# Designing a minibinder for peptide-methionine (R)-S-oxide reductase

The target is peptide-methionine (R)-S-oxide reductase from Digenea.

Target sequence: MNVLQLVKQMDTLSPRIQALLKESNCLRCKEDTNNDSPFSRDSLKARLSDLEFRVTQNKETEKPFSGKYVNEKSPGIYKCVVCSSKLFSSEAKFYCSCGWPAFNSPIECNSLILSIDLSSGEVRVEVSCKGCNAHLGHVFDDGPKPTGLRYCINSCALILDSDSSSSSGLNLPTA

Starting binder: QLLEIKKFRLKDGNIEYFITTPEGPFRVFVRRLDNGSFRLRVKDPAKDITYDVPAPSEEDLRDLLAN

The predicted pose of the binder on its target:
Amino acid sequence: MNVLQLVKQMDTLSPRIQALLKESNCLRCKEDTNNDSPFSRDSLKARLSDLEFRVTQNKETEKPFSGKYVNEKSPGIYKCVVCSSKLFSSEAKFYCSCGWPAFNSPIECNSLILSIDLSSGEVRVEVSCKGCNAHLGHVFDDGPKPTGLRYCINSCALILDSDSSSSSGLNLPTA
Amino acid sequence: QLLEIKKFRLKDGNIEYFITTPEGPFRVFVRRLDNGSFRLRVKDPAKDITYDVPAPSEEDLRDLLAN
């Protein structure tokens, strides 16, 4: 598939996803002078679990319904497992039957990098961490209001920080 | 089908392509990553959109730029 065919396939993406790519690209263009991970692969292999490494560094997907955050309901901030950057608020998390944790928005508009993913034979939009370029998952346009977006994220790419929320608010302990 | 491809080397060693197509001109910025893969930024000036496209191998890059 050449770039002309690729651009024609982009027309199959919904207007919501196209608008999201346009907004993200503007932010990325200003800051995208070095998008490689600041960490060596050897150092990451030494500290990440095998699954964390394969998902975040080799762009694999964890098995559906296997992840620790699929049914997680505790309040807090979901951070990148690699660089600890804040990625999603628990307030944006919603339940869906897709088999992975899902969010309707990032915590901040510049927390993520969006990229075209052609690996499945259909066009998808990959979601990566802005801080370290770790692979997180994909974004779809079939999410709930208010955004209509579904950020479908691998649990092993995330660490839930409930203490961050507790230090700033009235969170109750959860099991 | 791509009609004409002009290749330009940038000051930082990355490459920019200007590609003439029946649908209009495209600009493609290519950056090689440390692992030998590529990241492409495909700019479609007709839509004012830039796509960030991975090419895992040189073959994938060549296919994206093929006629």

All structures and binding effects here are predicted by computation, and none is measured in an experiment.

## The binder's strands and loop residue 34

What happens when the binder receives p.Arg31Tyr in strand 3 and p.Val53Met in strand 5? Neither original residue has known contacts, because the starting design cannot be placed reliably on the target. Predicted binding is weaker, and the start remains the baseline. The variant is also unplaced, so contacts offer no explanation.

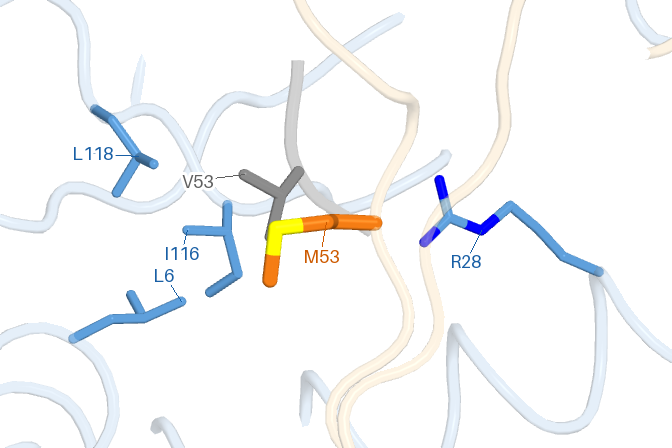
Binder p.Val53Met is shown near target Leu6, Arg28, Ile116 and Leu118, with the old side chain gray, the new one orange and target residues blue. These views use one predicted model apiece and draw its polar contacts as dashes; a bond that most other predictions lack is treated as absent in the text.

What does reversing a loop charge with p.Asp34Lys do? Asp34 likewise has no known partner. Predicted affinity increases greatly, and this becomes the baseline. The binder now has a defined pose, although Lys34 holds no lasting contact with the target. One inference is that removing a negative charge eases the approach to the target's acidic loop around Asp32 and Asp36.

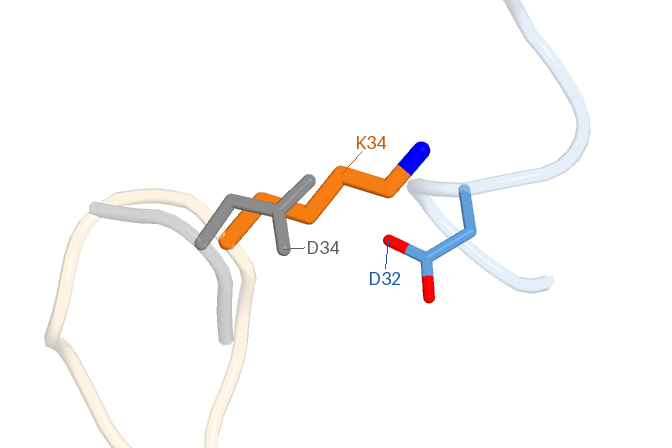
Binder p.Asp34Lys is shown with target Asp32, the old binder laid onto the new pose.

How does the design respond to p.Asp52Gln in strand 5 with p.Ala66Ser near the C-terminus? Asp52 rests on target Asn25 and forms a salt bridge with target Arg28, while Ala66 makes a backbone hydrogen bond to target Asn2. Predicted binding is stronger, and both mutations are kept.

The pose shifts. Gln52 lies against target Ser115 and hydrogen-bonds backbone to backbone with target Ile116, while Ser66 retains the Asn2 bond. Binder Leu33 and Lys34 reach target Asp36, and binder Arg39 is no longer near the like-charged target Arg28. Strand pairing and reduced repulsion may both help, but neither mutation can be credited alone.

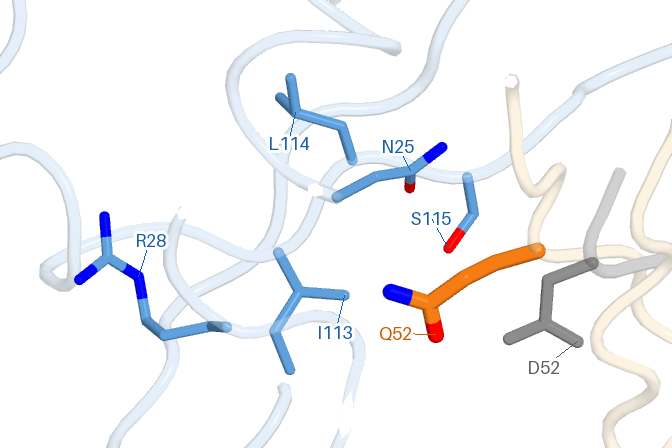
Binder p.Asp52Gln is shown among target Asn25, Arg28, Ile113, Leu114 and Ser115.

What is the effect of p.Val53Met by itself? Val53 sits against target Leu6 and Ile116. Predicted affinity decreases, so the baseline stands. Met53 keeps Leu6 but leaves Ile116. Despite some gains elsewhere, the salt bridge from binder Glu23 to target Lys8 also goes, as does the contact of binder Val42 with target Val3. Compact, branched valine may fit this strand position better than flexible methionine.

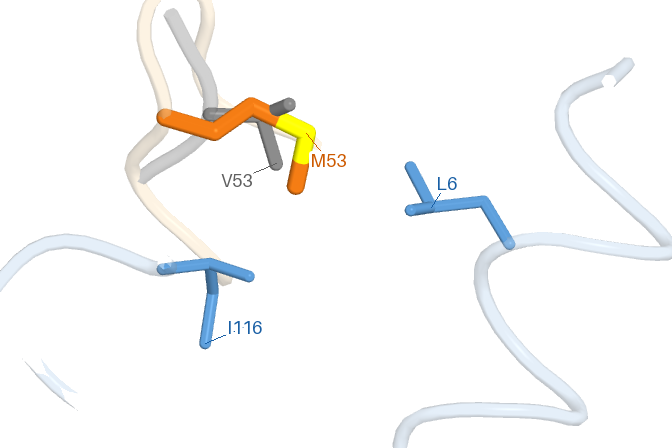
Binder p.Val53Met is shown beside target Leu6 and Ile116.

## Around the target's N-terminal helix

What follows from combining p.Val42Ile in strand 4 with p.Leu64Val and p.Leu65Val in the binder's helix? Val42 touches target Val3, Leu64 shares a backbone hydrogen bond with that residue, and Leu65 has no regular partner. Predicted affinity increases, and all three enter the baseline.

Ile42 still touches Val3, and Val65 stays uninvolved. Val64 keeps the hydrogen bond and adds packing against target Val3 and Leu6. Binder Ile19 and Phe26 also close on Val3, and binder Thr21 meets target Leu4, although a few other contacts lapse. A snugger hydrophobic enclosure of Val3 is the likely benefit of the set.

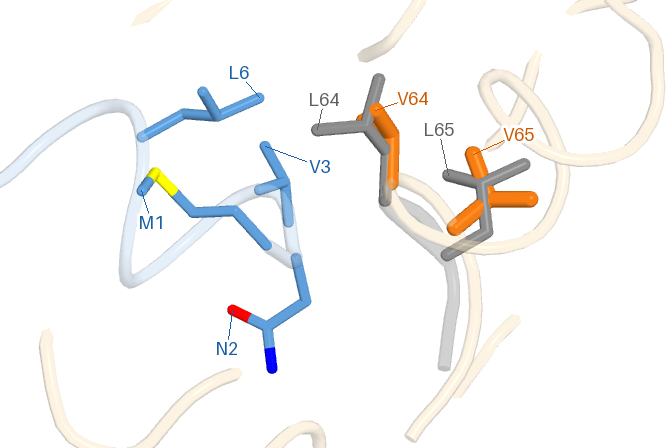
Binder p.Leu64Val and p.Leu65Val are shown with target Met1, Asn2, Val3 and Leu6.

## Along strand 5

How do p.Ile49Val and p.Pro54Val fare together? Ile49 leans on target Lys22, and Pro54 only grazes target Lys59 and Ile116. Predicted binding is weaker, and neither is retained. Val54, which has the backbone NH that proline lacks, hydrogen-bonds to the backbone of Ile116. However, Val49 loses steady contact, binder Asp48 leaves Lys22, and binder Val28 leaves target Val3. The lost packing may outweigh the added hydrogen bonds.

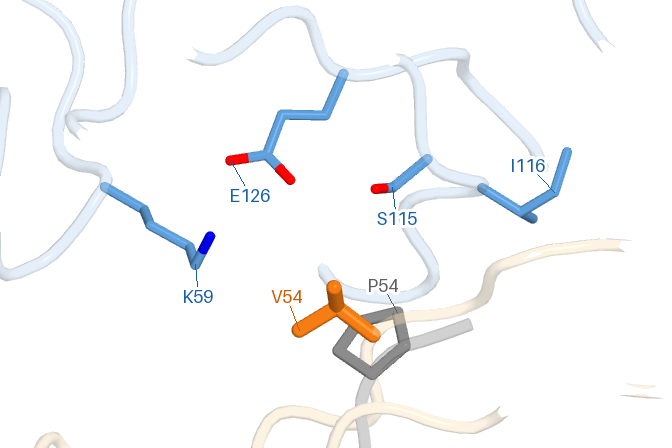
Binder p.Pro54Val is shown with target Lys59, Ser115, Ile116 and Glu126.

What does removing a hydroxyl group with p.Tyr51Phe do? Tyr51 nestles against target Met10, Leu21 and Ile116. Predicted affinity decreases sharply, and tyrosine stays. Phe51 keeps Met10 and Ile116 but trades Leu21 for target Val7, and binder Asp48 loses target Lys22. The hydroxyl may help position the ring toward Leu21, though it has no identified hydrogen bond and these changes hardly explain so large an effect.

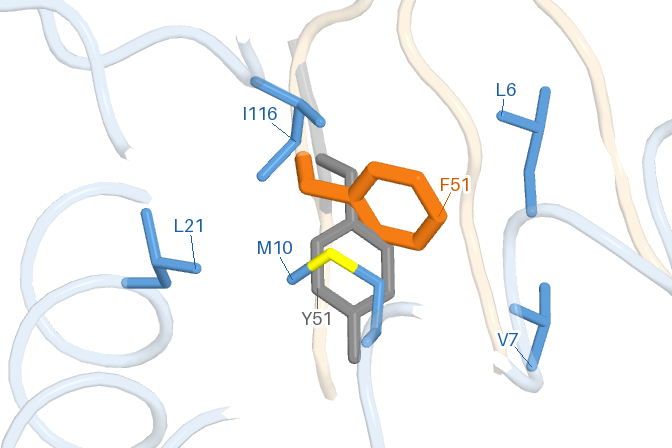
Binder p.Tyr51Phe is shown among target Leu6, Val7, Met10, Leu21 and Ile116.

What happens with p.Ile49Val alone? Ile49, one carbon larger than valine, contacts target Lys22. Predicted binding is weaker, so the mutation is dropped. This time Val49 touches both Leu21 and Lys22 of the target, while binder Glu23 loses target Lys8. The local contacts do not account for the result.

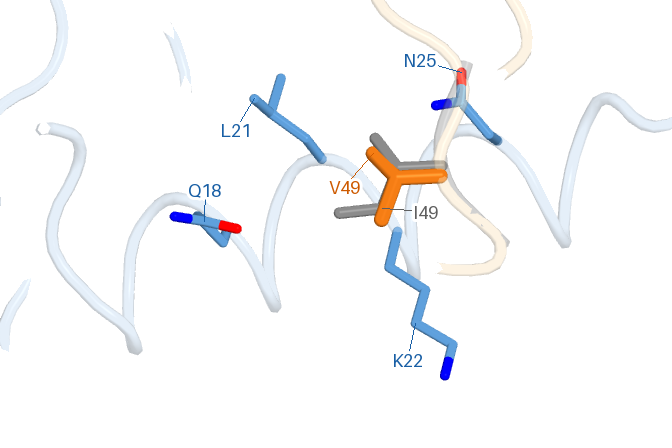
Binder p.Ile49Val is shown near target Gln18, Leu21, Lys22 and Asn25.

How does p.Val53Met behave on the present baseline? Val53 now touches only target Ile116. Predicted affinity is essentially unchanged, and the baseline keeps valine. Met53 exchanges Ile116 for target Leu6, and binder Gln52 gains a hydrogen bond to target Arg28. Earlier, valine touched both Leu6 and Ile116, so methionine meant a net loss there. Here it seems to be an even trade.

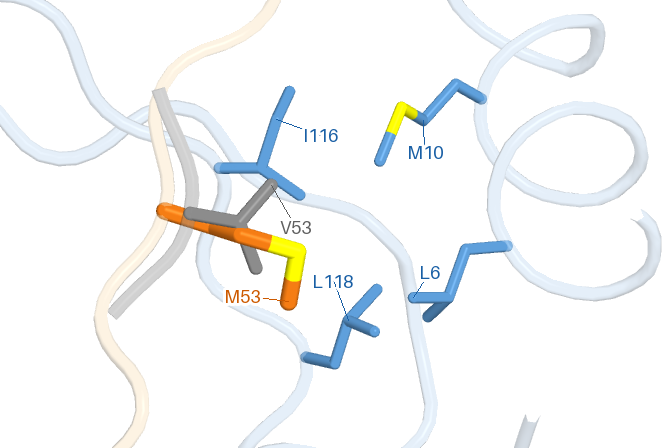
Binder p.Val53Met is shown with target Leu6, Met10, Ile116 and Leu118.

## The target's acidic loop

What comes of p.Arg39Lys in strand 4 with p.Asn67Asp at the C-terminus? Arg39 forms a salt bridge with target Asp32 and hydrogen bonds with target Asn35 and Asn133, while Asn67 just brushes target Asn2. Predicted affinity decreases, and both are discarded.

Asp67 remains marginal, and Lys39 has only a faint contact with Asn133. Binder Arg41 loses its own salt bridge to Asp32, and binder Leu33 and Lys34 let go of target Asp36. Lysine keeps the charge but probably cannot replace arginine's broad array of hydrogen-bond donors, although Asp67 may contribute too.

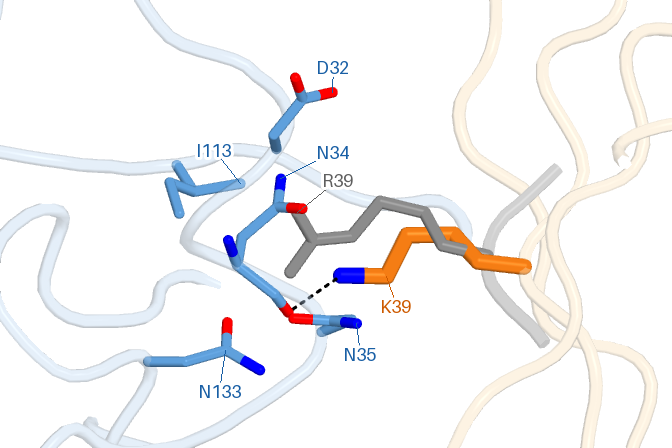
Binder p.Arg39Lys is shown with target Asp32, Asn34, Asn35, Ile113 and Asn133.

## The target's N-terminal helix and neighboring contacts

What is the result of p.Leu2Ile, in the binder's N-terminal loop, with p.Val64Arg? Leu2 lies against target Asn2 and Val3, and Val64 against target Val3 and Leu6. Predicted binding is weaker, leaving the baseline as it is. Arg64 keeps the backbone bond to Val3 and the Leu6 contact, and adds a hydrogen bond to the backbone of target Met1. Yet neither new side chain packs against Val3, and binder Phe26 loses target Leu4. The polar gains apparently fail to repay the lost hydrophobic cover.

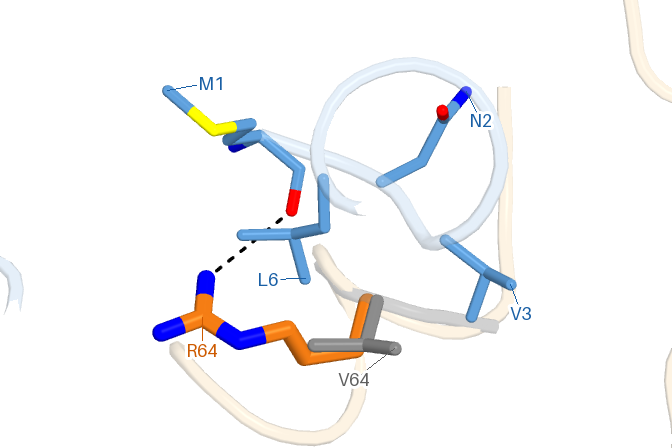
Binder p.Val64Arg is shown with target Met1, Asn2, Val3 and Leu6.

What does a larger ring in strand 3, p.Phe26Trp, do? Phe26 spans target Val3, Leu4 and Val7. Predicted affinity decreases greatly, and the baseline is unchanged. The variant has no reliable pose, so its contacts are unknown. Tryptophan may be too bulky for the space against this helix.

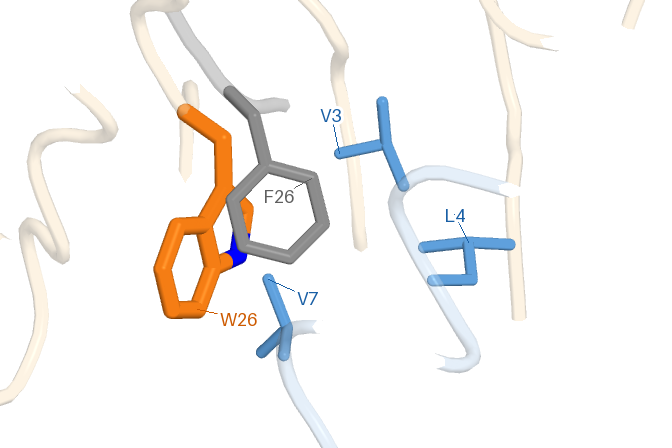
Binder p.Phe26Trp is shown with target Val3, Leu4 and Val7.

How does the binder fare with p.Phe26Leu, p.Arg41Gln and p.Asp48Ala? Phe26 covers the same helix patch, Arg41 in strand 4 pairs with target Asp32, and Asp48 in strand 5 rests on target Lys22. Predicted binding is weaker, and none is carried forward. Leu26 holds target Val3 and Val7 but misses Leu4, neutral Gln41 finds no steady partner, and Ala48 scarcely reaches Lys22. Each gives something up, so the cost cannot be assigned to one.

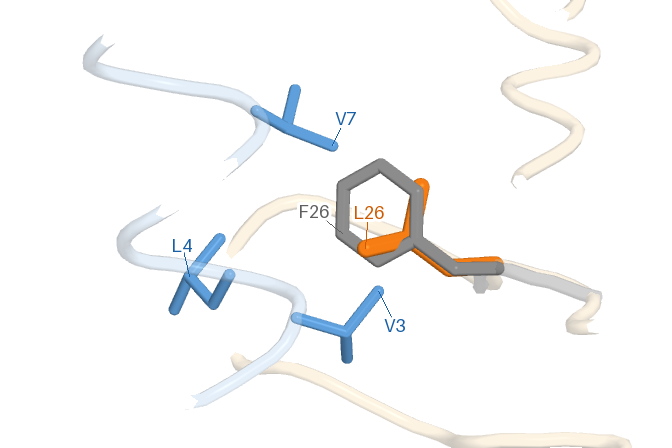
Binder p.Phe26Leu is shown with target Val3, Leu4 and Val7.

What happens when p.Phe26Trp accompanies p.Arg41Pro and p.Val64Ile? Phe26 and Val64 both contact target Val3 and its helix neighbors, and Arg41 forms a salt bridge with target Asp32. Predicted affinity decreases steeply, and the set is dropped. No dependable pose emerges. Trp26 did this alone, so it may be sufficient. Proline could also disturb strand 4, and Ile64 cannot be judged separately.

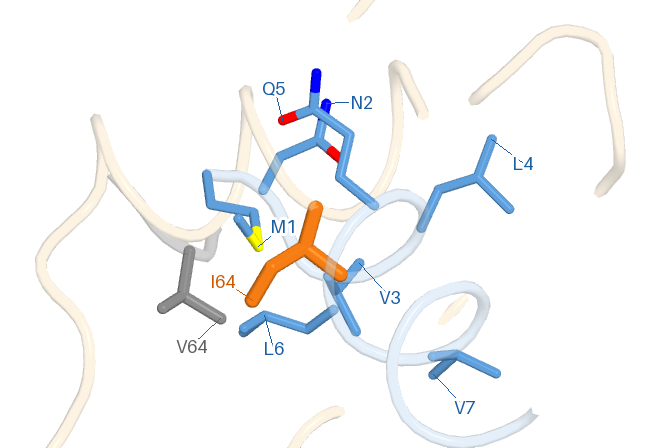
Binder p.Val64Ile is shown with target Met1 through Val7, the variant laid onto the earlier design's pose.

What do p.Tyr51Phe, p.Val53Met and p.Val64Leu do in combination? Tyr51 touches target Met10, Leu21 and Ile116, Val53 shares Ile116, and Val64 touches target Val3 and Leu6. Predicted binding is much weaker, so the baseline holds. Phe51 again misses Leu21, Met53 moves to Leu6, and Leu64 keeps only its backbone bond to Val3. The salt bridge from binder Arg41 to target Asp32 also breaks. Phe51 is the likeliest main cause, given its large effect alone.

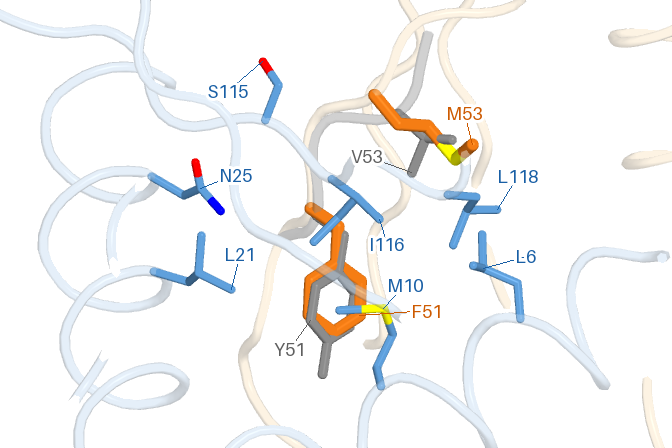
Binder p.Tyr51Phe and p.Val53Met are shown with target Leu6, Met10, Leu21, Ile116 and Leu118.

## The whole interface

The best design carries p.Asp34Lys, p.Val42Ile, p.Asp52Gln, p.Leu64Val, p.Leu65Val and p.Ala66Ser. Its predicted binding is much stronger than the start's, and its interface is modelled with confidence.

Final binder: QLLEIKKFRLKDGNIEYFITTPEGPFRVFVRRLKNGSFRLRIKDPAKDITYQVPAPSEEDLRDVVSN

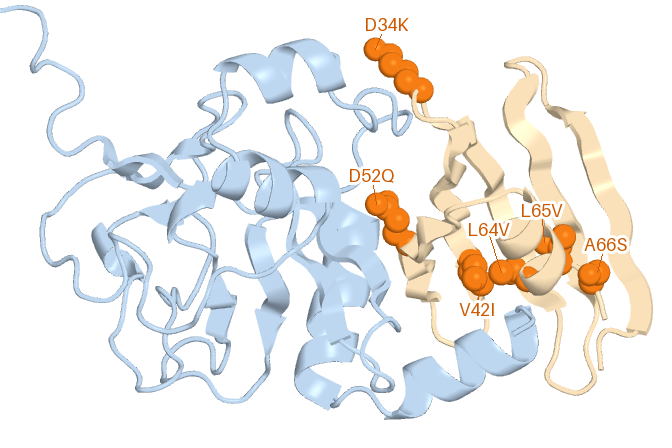
The final complex is shown with the target pale blue, the binder pale orange and side chains that differ from the start as orange spheres.

The predictions favor a close hydrophobic fit around target Val3, supplied by binder Leu2, Ile19, Phe26, Val28, Ile42 and Val64. Position 26 does best with phenylalanine, which also covers target Leu4 and Val7. Compact valine appears to suit position 64, though it was only changed alongside other residues.

Along strand 5, they favor tyrosine at 51 against target Met10, Leu21 and Ile116, and isoleucine at 49 against target Lys22. Neutral Gln52 accompanies backbone pairing with Ile116, and methionine offers no advantage over valine at 53.

Near the target's acidic loop, they favor positive side chains: lysine at binder position 34, and arginines at 39 and 41 to engage target Asp32. They argue most strongly against aspartate at 34, tryptophan at 26 and phenylalanine at 51, and more tentatively against giving up packing on target Val3 for extra hydrogen bonds.